Client: The target is GH13397 from Drosophila grimshawi: MGKCRTAKQTRKRPTSAQQNIDHIARLETLIKEKDQLVDELMALTEQPCKKNDDEQDSTQFFETNLNNIIDIGIKLSIKLTEITSHMEKRMQTIKSMQDQLEEMHKDSYRKTCTVCLSETSFLGKHRLVCLPCGHIYGKNCIVHWLEQQKNCPQCRKPSRVNQVRNLIFPK

The starting design is a 67-residue minibinder: MSRRRRRESREDREERLMRRVKRQRNDFDEDFAEQLEEAREELRDSGMSPDEVLRSLARMFRGLFRL

Predicted complex (target, then binder):
Amino acid sequence: MGKCRTAKQTRKRPTSAQQNIDHIARLETLIKEKDQLVDELMALTEQPCKKNDDEQDSTQFFETNLNNIIDIGIKLSIKLTEITSHMEKRMQTIKSMQDQLEEMHKDSYRKTCTVCLSETSFLGKHRLVCLPCGHIYGKNCIVHWLEQQKNCPQCRKPSRVNQVRNLIFPK
Amino acid sequence: MSRRRRRESREDREERLMRRVKRQRNDFDEDFAEQLEEAREELRDSGMSPDEVLRSLARMFRGLFRL
């Protein structure tokens, strides 16, 4: 009972969650196909010798079995390679997306903190934050300042640590 | 800092699976054709019965695939 599916989907830009679901489904399909080939291989190797049909066909029967085992072995080798190639391609795609995100962080957030005169980052202790007055700083720098002084370093308007706001940028 | 709820990520599970499948592929490819050719030669040389050859292959495949 095999069903051939040849329908092509229209090209869409899938979400990250949908891409992960599709990858898992493809991988599970490939592993199920591999397990079926293993089952077929084991069935051929565990097949009992036919005693009652013995003319000289007993040797022919075993040669046919060994040829079938070889054929399934080739399919199994191809399937194992297909699984590893699929997983390696996904790992390369993830790596490429991480590299692109890193480059976007470098380009989008090369702002200098006016307190410490060092570059800010997208994430971490020195990420861009702002005060209610609108002035922008590295997070750890302005938190340290506000613990000692309760005002904005630039405009001196009153400010407190709990009023520090993270800047959220569109993708 | 304690990582209380660290679960193995899907990426970690996929990486372990890839290493396992890669090992199975390497073990299977390196020996498969040679061992089957040896089984054919053993049948011709009448050193082992066909059932013994097939049982030996089944034991090898059970080990490779953890059946």

How does it sit?

Consultant: The structures and the interface-based outcomes here are all computed rather than measured. The binder lays two helices against a largely helical site. On its first helix, Leu17, Met18 and Val21 cover the area around target Met87, Phe28 meets target Gly73 and Leu76, and Phe32 and Leu36 share target Ile69 and Ile70. Binder Leu43, Pro50 and Leu54 gather around target Phe62. Along the second helix, binder Phe61 rests on target Leu41 and Thr45, and binder Phe65 on target Val38 and Leu76.

Client: With that as the parent, what does the binder swap Leu17Tyr do?

Consultant: It scores below the parent. Leu17 sits against target Ile31 and Met87, and a bulkier ring with a polar tip may fit that greasy spot poorly. The variant has no reliable placement, so this is an inference.

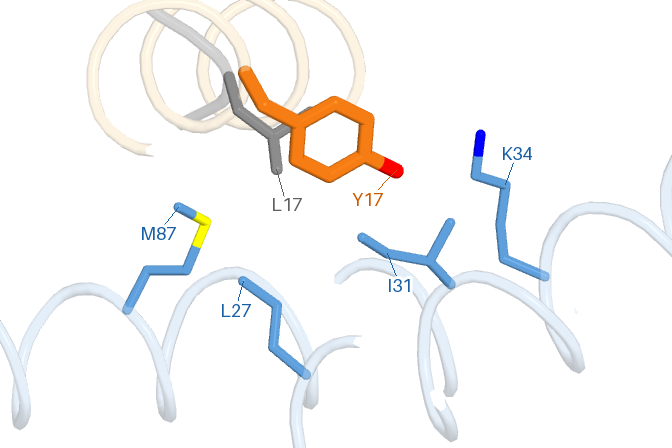
Leu17Tyr beside target Leu27, Ile31, Lys34 and Met87, with the old side chain gray, the new one orange and target residues blue. These views use one predicted model apiece and draw its polar contacts as dashes; a bond that most other predictions lack is treated as absent in the text.

Client: And Pro50Leu?

Consultant: Predicted binding is reduced. Proline touches target Phe62 from the start of the second helix, where its rigid ring may help set the turn. Where leucine would lie is uncertain.

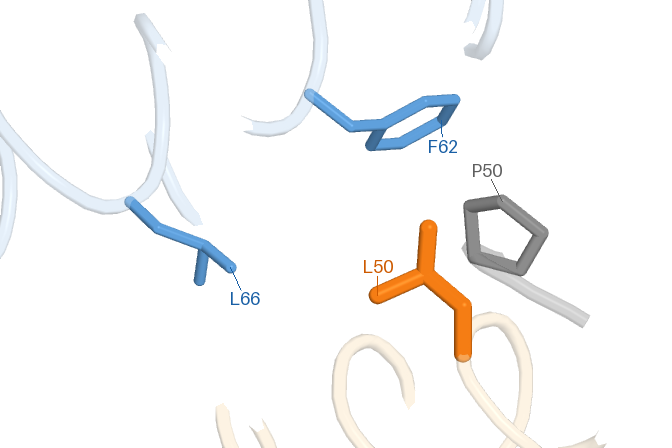
Pro50Leu laid onto the parent's pose, near target Phe62 and Leu66.

Client: What about Ala58Phe + Phe61Leu?

Consultant: That design comes out behind in the prediction, with no dependable pose. Ala58 only grazes target Met42, Thr45 and Glu46, yet a ring there might crowd them. Leucine might also cover target Leu41 and Thr45 less well than Phe61 does.

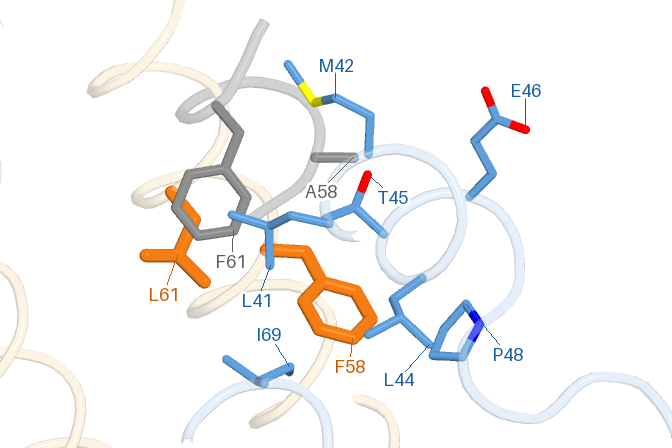
Ala58Phe + Phe61Leu among target Leu41, Met42, Thr45 and Glu46.

Client: How does Asp29Pro + Leu36Tyr fare?

Consultant: It is predicted to bind worse. In the parent, Asp29 hydrogen-bonds to target Ser77, and Leu36 lies against target Ile69 and Ile70. Proline cannot make that bond and tends to disrupt helices, but the new contacts are unresolved, and tyrosine's bulk could contribute.

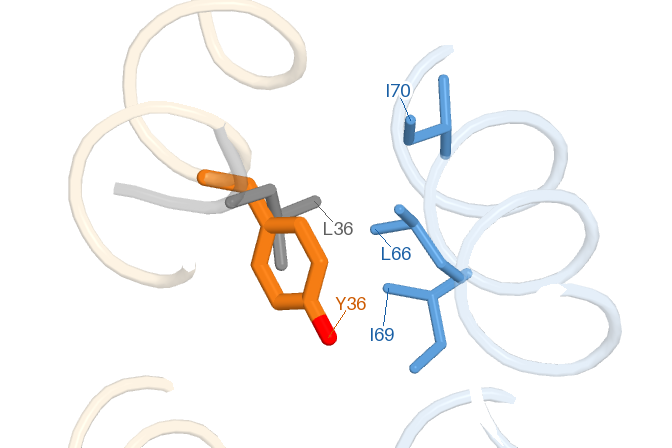
Leu36Tyr with target Leu66, Ile69 and Ile70.

Client: And Phe65Leu?

Consultant: It scores far above the parent and replaces it. Leucine keeps the contacts with target Val38 and Leu76. Elsewhere, binder Phe28 gains target Leu41 and binder Asp51 reaches target Pro48 and Cys49, while binder Leu36 leaves target Ile69 and binder Arg40 loses its hydrogen bond to target Asn67. The smaller hydrophobic side chain plausibly lets the helices settle better.

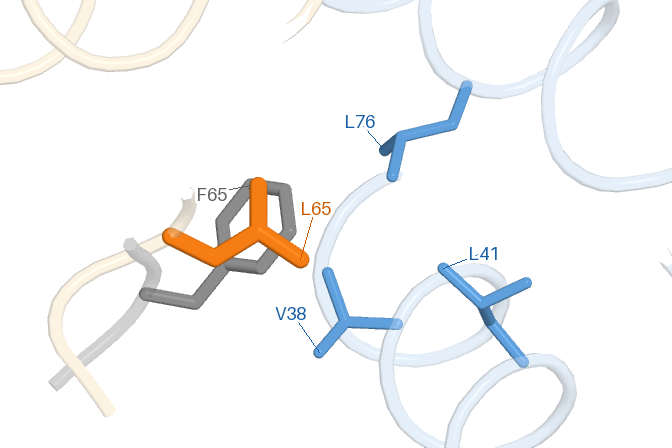
Phe65Leu with target Val38, Leu41 and Leu76.

Client: What does Leu54Asp do?

Consultant: It is predicted to destabilize the complex greatly, leaving no trustworthy arrangement. Leu54 nestles against target Thr45 and Phe62. Aspartate probably forfeits that hydrophobic contact and brings a charge that is costly to bury.

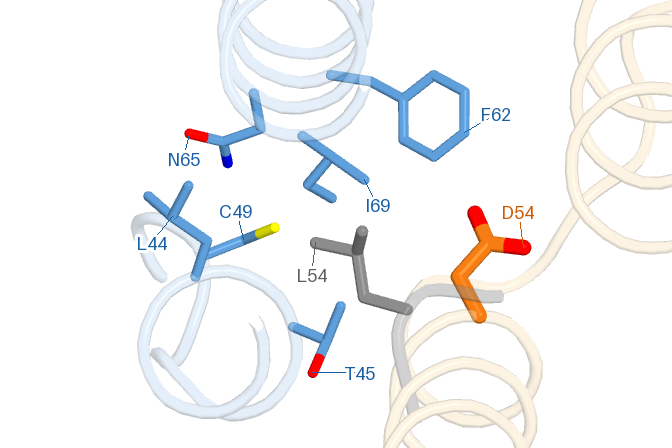
Leu54Asp laid onto the parent's pose, near target Thr45, Phe62 and Asn65.

Client: And Leu36Ala + Pro50Ala?

Consultant: This design falls far behind in the prediction and cannot be placed reliably. The parent's Leu36 contacts target Leu66 and Ile70, and its Pro50 contacts target Phe62. Alanines offer less surface and lack proline's rigidity, though the two effects cannot be separated.

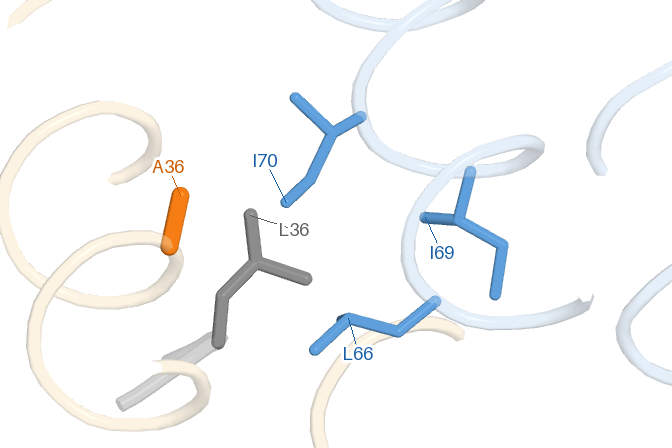
Leu36Ala with target Leu66, Ile69 and Ile70.

Client: What about Met18Arg + Phe28Leu?

Consultant: Predicted binding is sharply reduced. Met18 lies across target Met87, Glu88 and Met91, while Phe28 spans target Leu41, Gly73, Leu76 and Ser77. A charge may suit the methionines poorly, and leucine may lack the ring's reach, but there is no firm pose to check either idea.

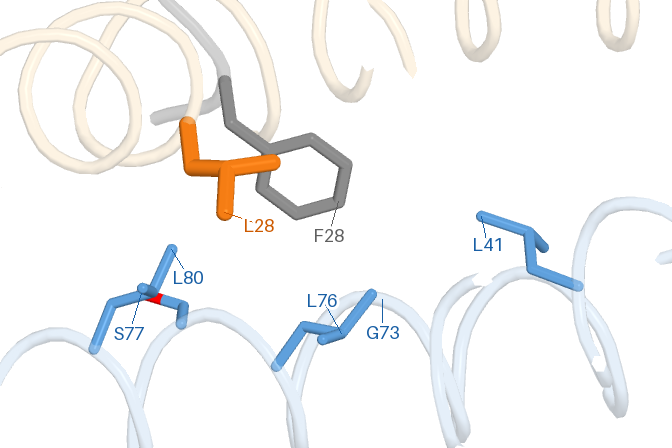
Phe28Leu with target Leu41, Gly73, Leu76 and Ser77.

Client: How about Ser56Trp + Phe61Ile?

Consultant: It scores far below the parent. Neither residue at binder position 56 holds a steady target contact. Phe61 touches target Leu41, Met42, Thr45 and Ile69, of which isoleucine keeps only Leu41. Other contacts go too, including the hydrogen bond from binder Glu14 to target His23. Isoleucine's branching near the backbone may fit badly, though tryptophan could act indirectly.

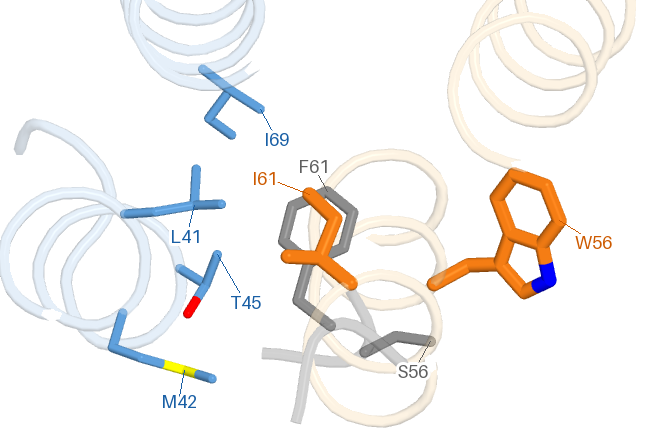
Ser56Trp + Phe61Ile with target Leu41, Met42, Thr45 and Ile69.

Client: And Leu17Ala?

Consultant: It is predicted to bind much worse, and its placement is uncertain. Alanine is probably too short to bridge target Leu27, Ile31 and Met87 as leucine does. Since tyrosine also loses, this spot seems to favor a medium-sized hydrophobic residue.

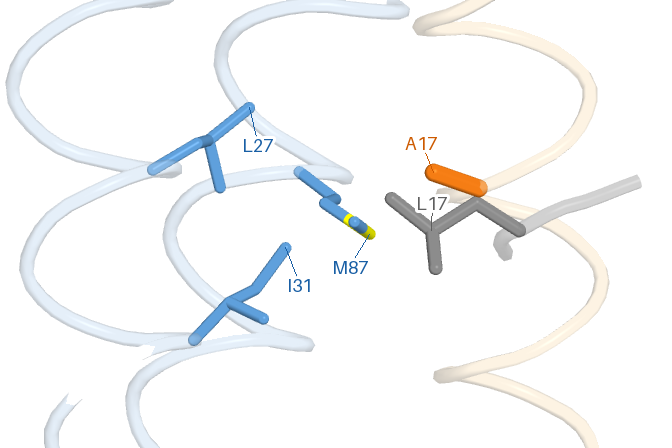
Leu17Ala with target Leu27, Ile31 and Met87.

Client: What happens with Arg10Tyr + Phe28Leu + Leu36Ile?

Consultant: The prediction puts it far behind, without a settled pose. The swaps alter residues that touch target Ile24, the patch around target Gly73, and target Leu66 and Ile70, respectively. Phe28Leu now appears in two large losses, which makes it suspect without isolating it.

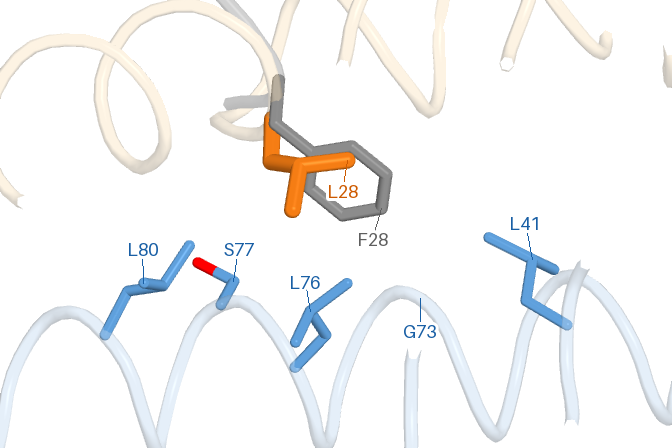
Phe28Leu among target Leu41, Gly73, Leu76 and Leu80.

Client: And Met18Tyr + Asp29Arg + Leu43Phe?

Consultant: Predicted binding is improved, and this becomes the parent. Tyr18 keeps methionine's partners, adds target Thr84 and hydrogen-bonds to target Glu88, which loses its salt bridge with binder Lys22. Phe43 keeps target Phe62 and adds Thr59. Arg29 gives up the hydrogen bond to target Ser77 and only brushes the surface. The rings' broader coverage is a likely explanation, but no single swap can be credited.

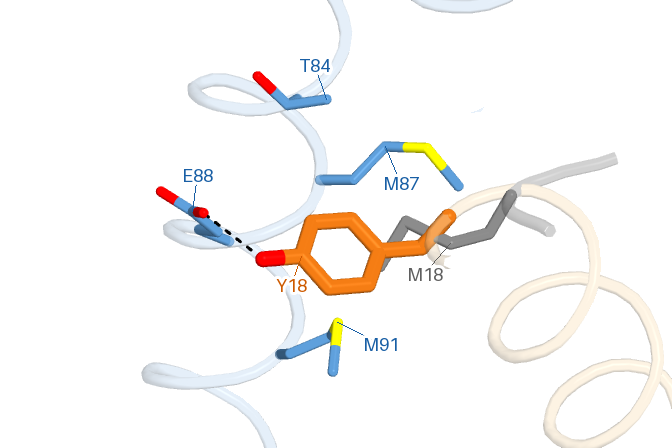
Met18Tyr with target Thr84, Met87, Glu88 and Met91.

Client: What about Lys22Gln + Ala58Val + Leu65Phe?

Consultant: It scores below the parent. Binder position 22 stays marginal, and Val58 adds target Ile69. Phe65 touches target Val38, Leu76 and Leu80 as leucine does, but loses a backbone hydrogen bond to target Lys34, while binder Phe28 leaves target Leu76. Undoing the favorable Phe65Leu plausibly contributes.

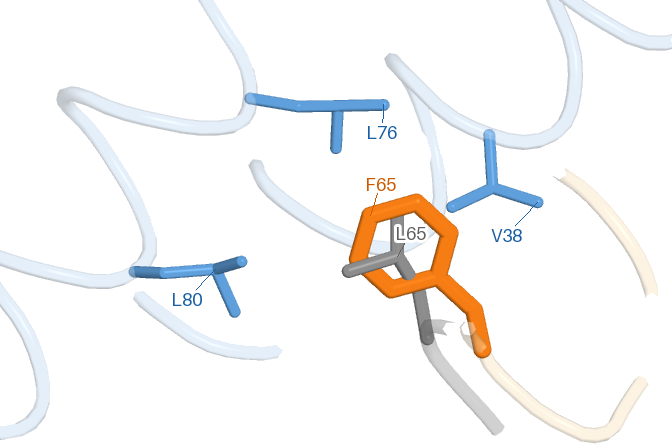
Leu65Phe with target Val38, Leu76 and Leu80.

Client: How does Phe28Met + Ala58Gly do?

Consultant: It comes out ahead in the prediction and is carried forward as the parent. Met28 keeps target Gly73 and Leu76 and trades Ser77 for Leu80, which binder Gln24 now reaches too. Alanine rests on target Leu41, Met42 and Thr45, whereas glycine only skims the latter two. Methionine's flexible length or the room glycine leaves may ease the fit, but the contacts do not settle it.

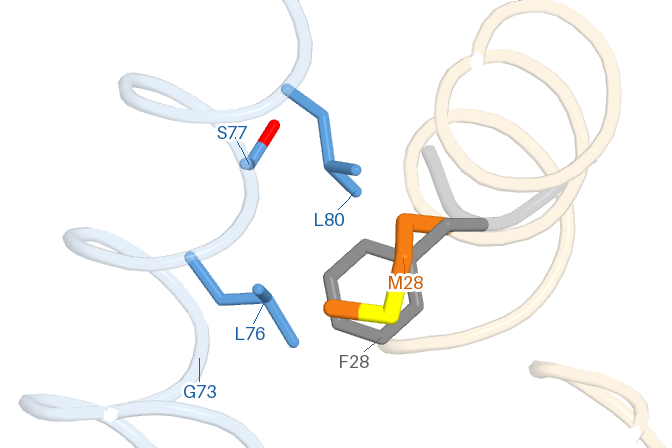
Phe28Met with target Gly73, Leu76, Ser77 and Leu80.

Client: And Leu36Ser + Phe61His?

Consultant: Predicted binding is about unchanged, so the parent stays. Ser36 keeps target Ile70 but loses Leu66, and His61 keeps target Leu41 but loses Thr45 and Ile69. Isoleucine at binder position 61 retains that same contact in a design that falls far behind, so contacts alone do not explain the difference. A flat ring may matter, or the accompanying swaps may.

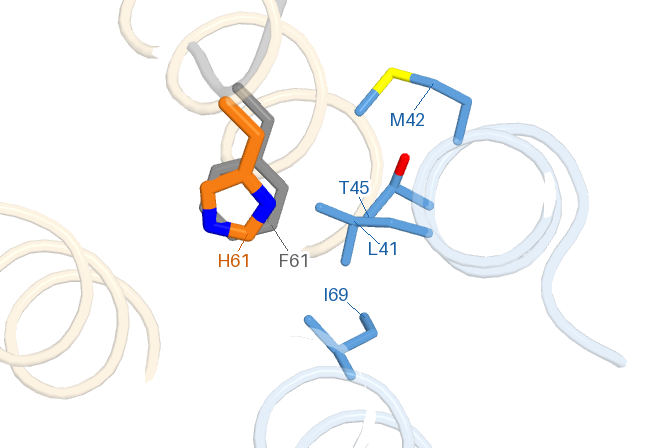
Phe61His with target Leu41, Met42, Thr45 and Ile69.

Client: What about Arg25Asp + Arg62Leu?

Consultant: The pair is predicted to destabilize the complex severely, with no credible placement. Arg25 stretches along target Leu80, Thr81 and Thr84, hydrogen-bonding to the last. Arg62 lies on target Met42 and forms a salt bridge with target Glu46. Aspartate lacks the reach and leucine the charge, so either could be responsible.

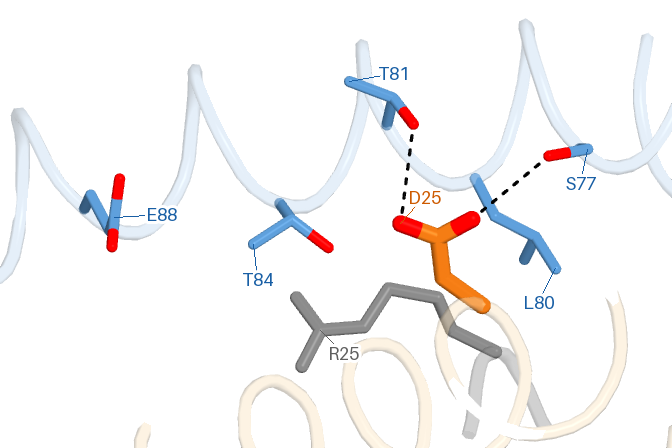
Arg25Asp with target Leu80, Thr81, Thr84 and Glu88.

Client: Which design is best overall?

Consultant: The one carrying Met18Tyr + Phe28Met + Asp29Arg + Leu43Phe + Ala58Gly + Phe65Leu. It scores far above the start, and its predicted interface is confident.

Its sequence is: MSRRRRRESREDREERLYRRVKRQRNDMREDFAEQLEEAREEFRDSGMSPDEVLRSLGRMFRGLLRL

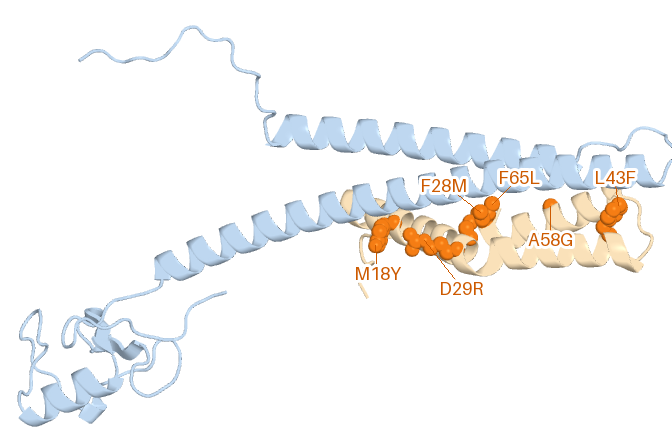
The whole final complex, with the target pale blue, the binder pale orange and side chains that differ from the start as orange spheres.

Client: So what does this target want from a binder?

Consultant: The predictions favor a long hydrophobic face with carefully sized side chains. Single swaps give the clearest evidence: binder Leu17 against target Ile31 and Met87, binder Pro50 and Leu54 around target Phe62, and leucine rather than phenylalanine at binder position 65, against target Val38 and Leu76.

Combined swaps suggest a hydrogen-bonding ring at binder position 18, methionine at 28, phenylalanine at 43 and a tiny residue at 58. They also support keeping binder Arg25 and Arg62 for target Thr84 and Glu46, and perhaps a flat ring at binder position 61. Binder position 36 can accept serine in at least one setting.

In the binder, the predictions argue against aspartate at 54, a much smaller or larger residue at 17, and replacing Pro50. More tentatively, they disfavor leucine at 28, proline at 29 and added bulk at 58.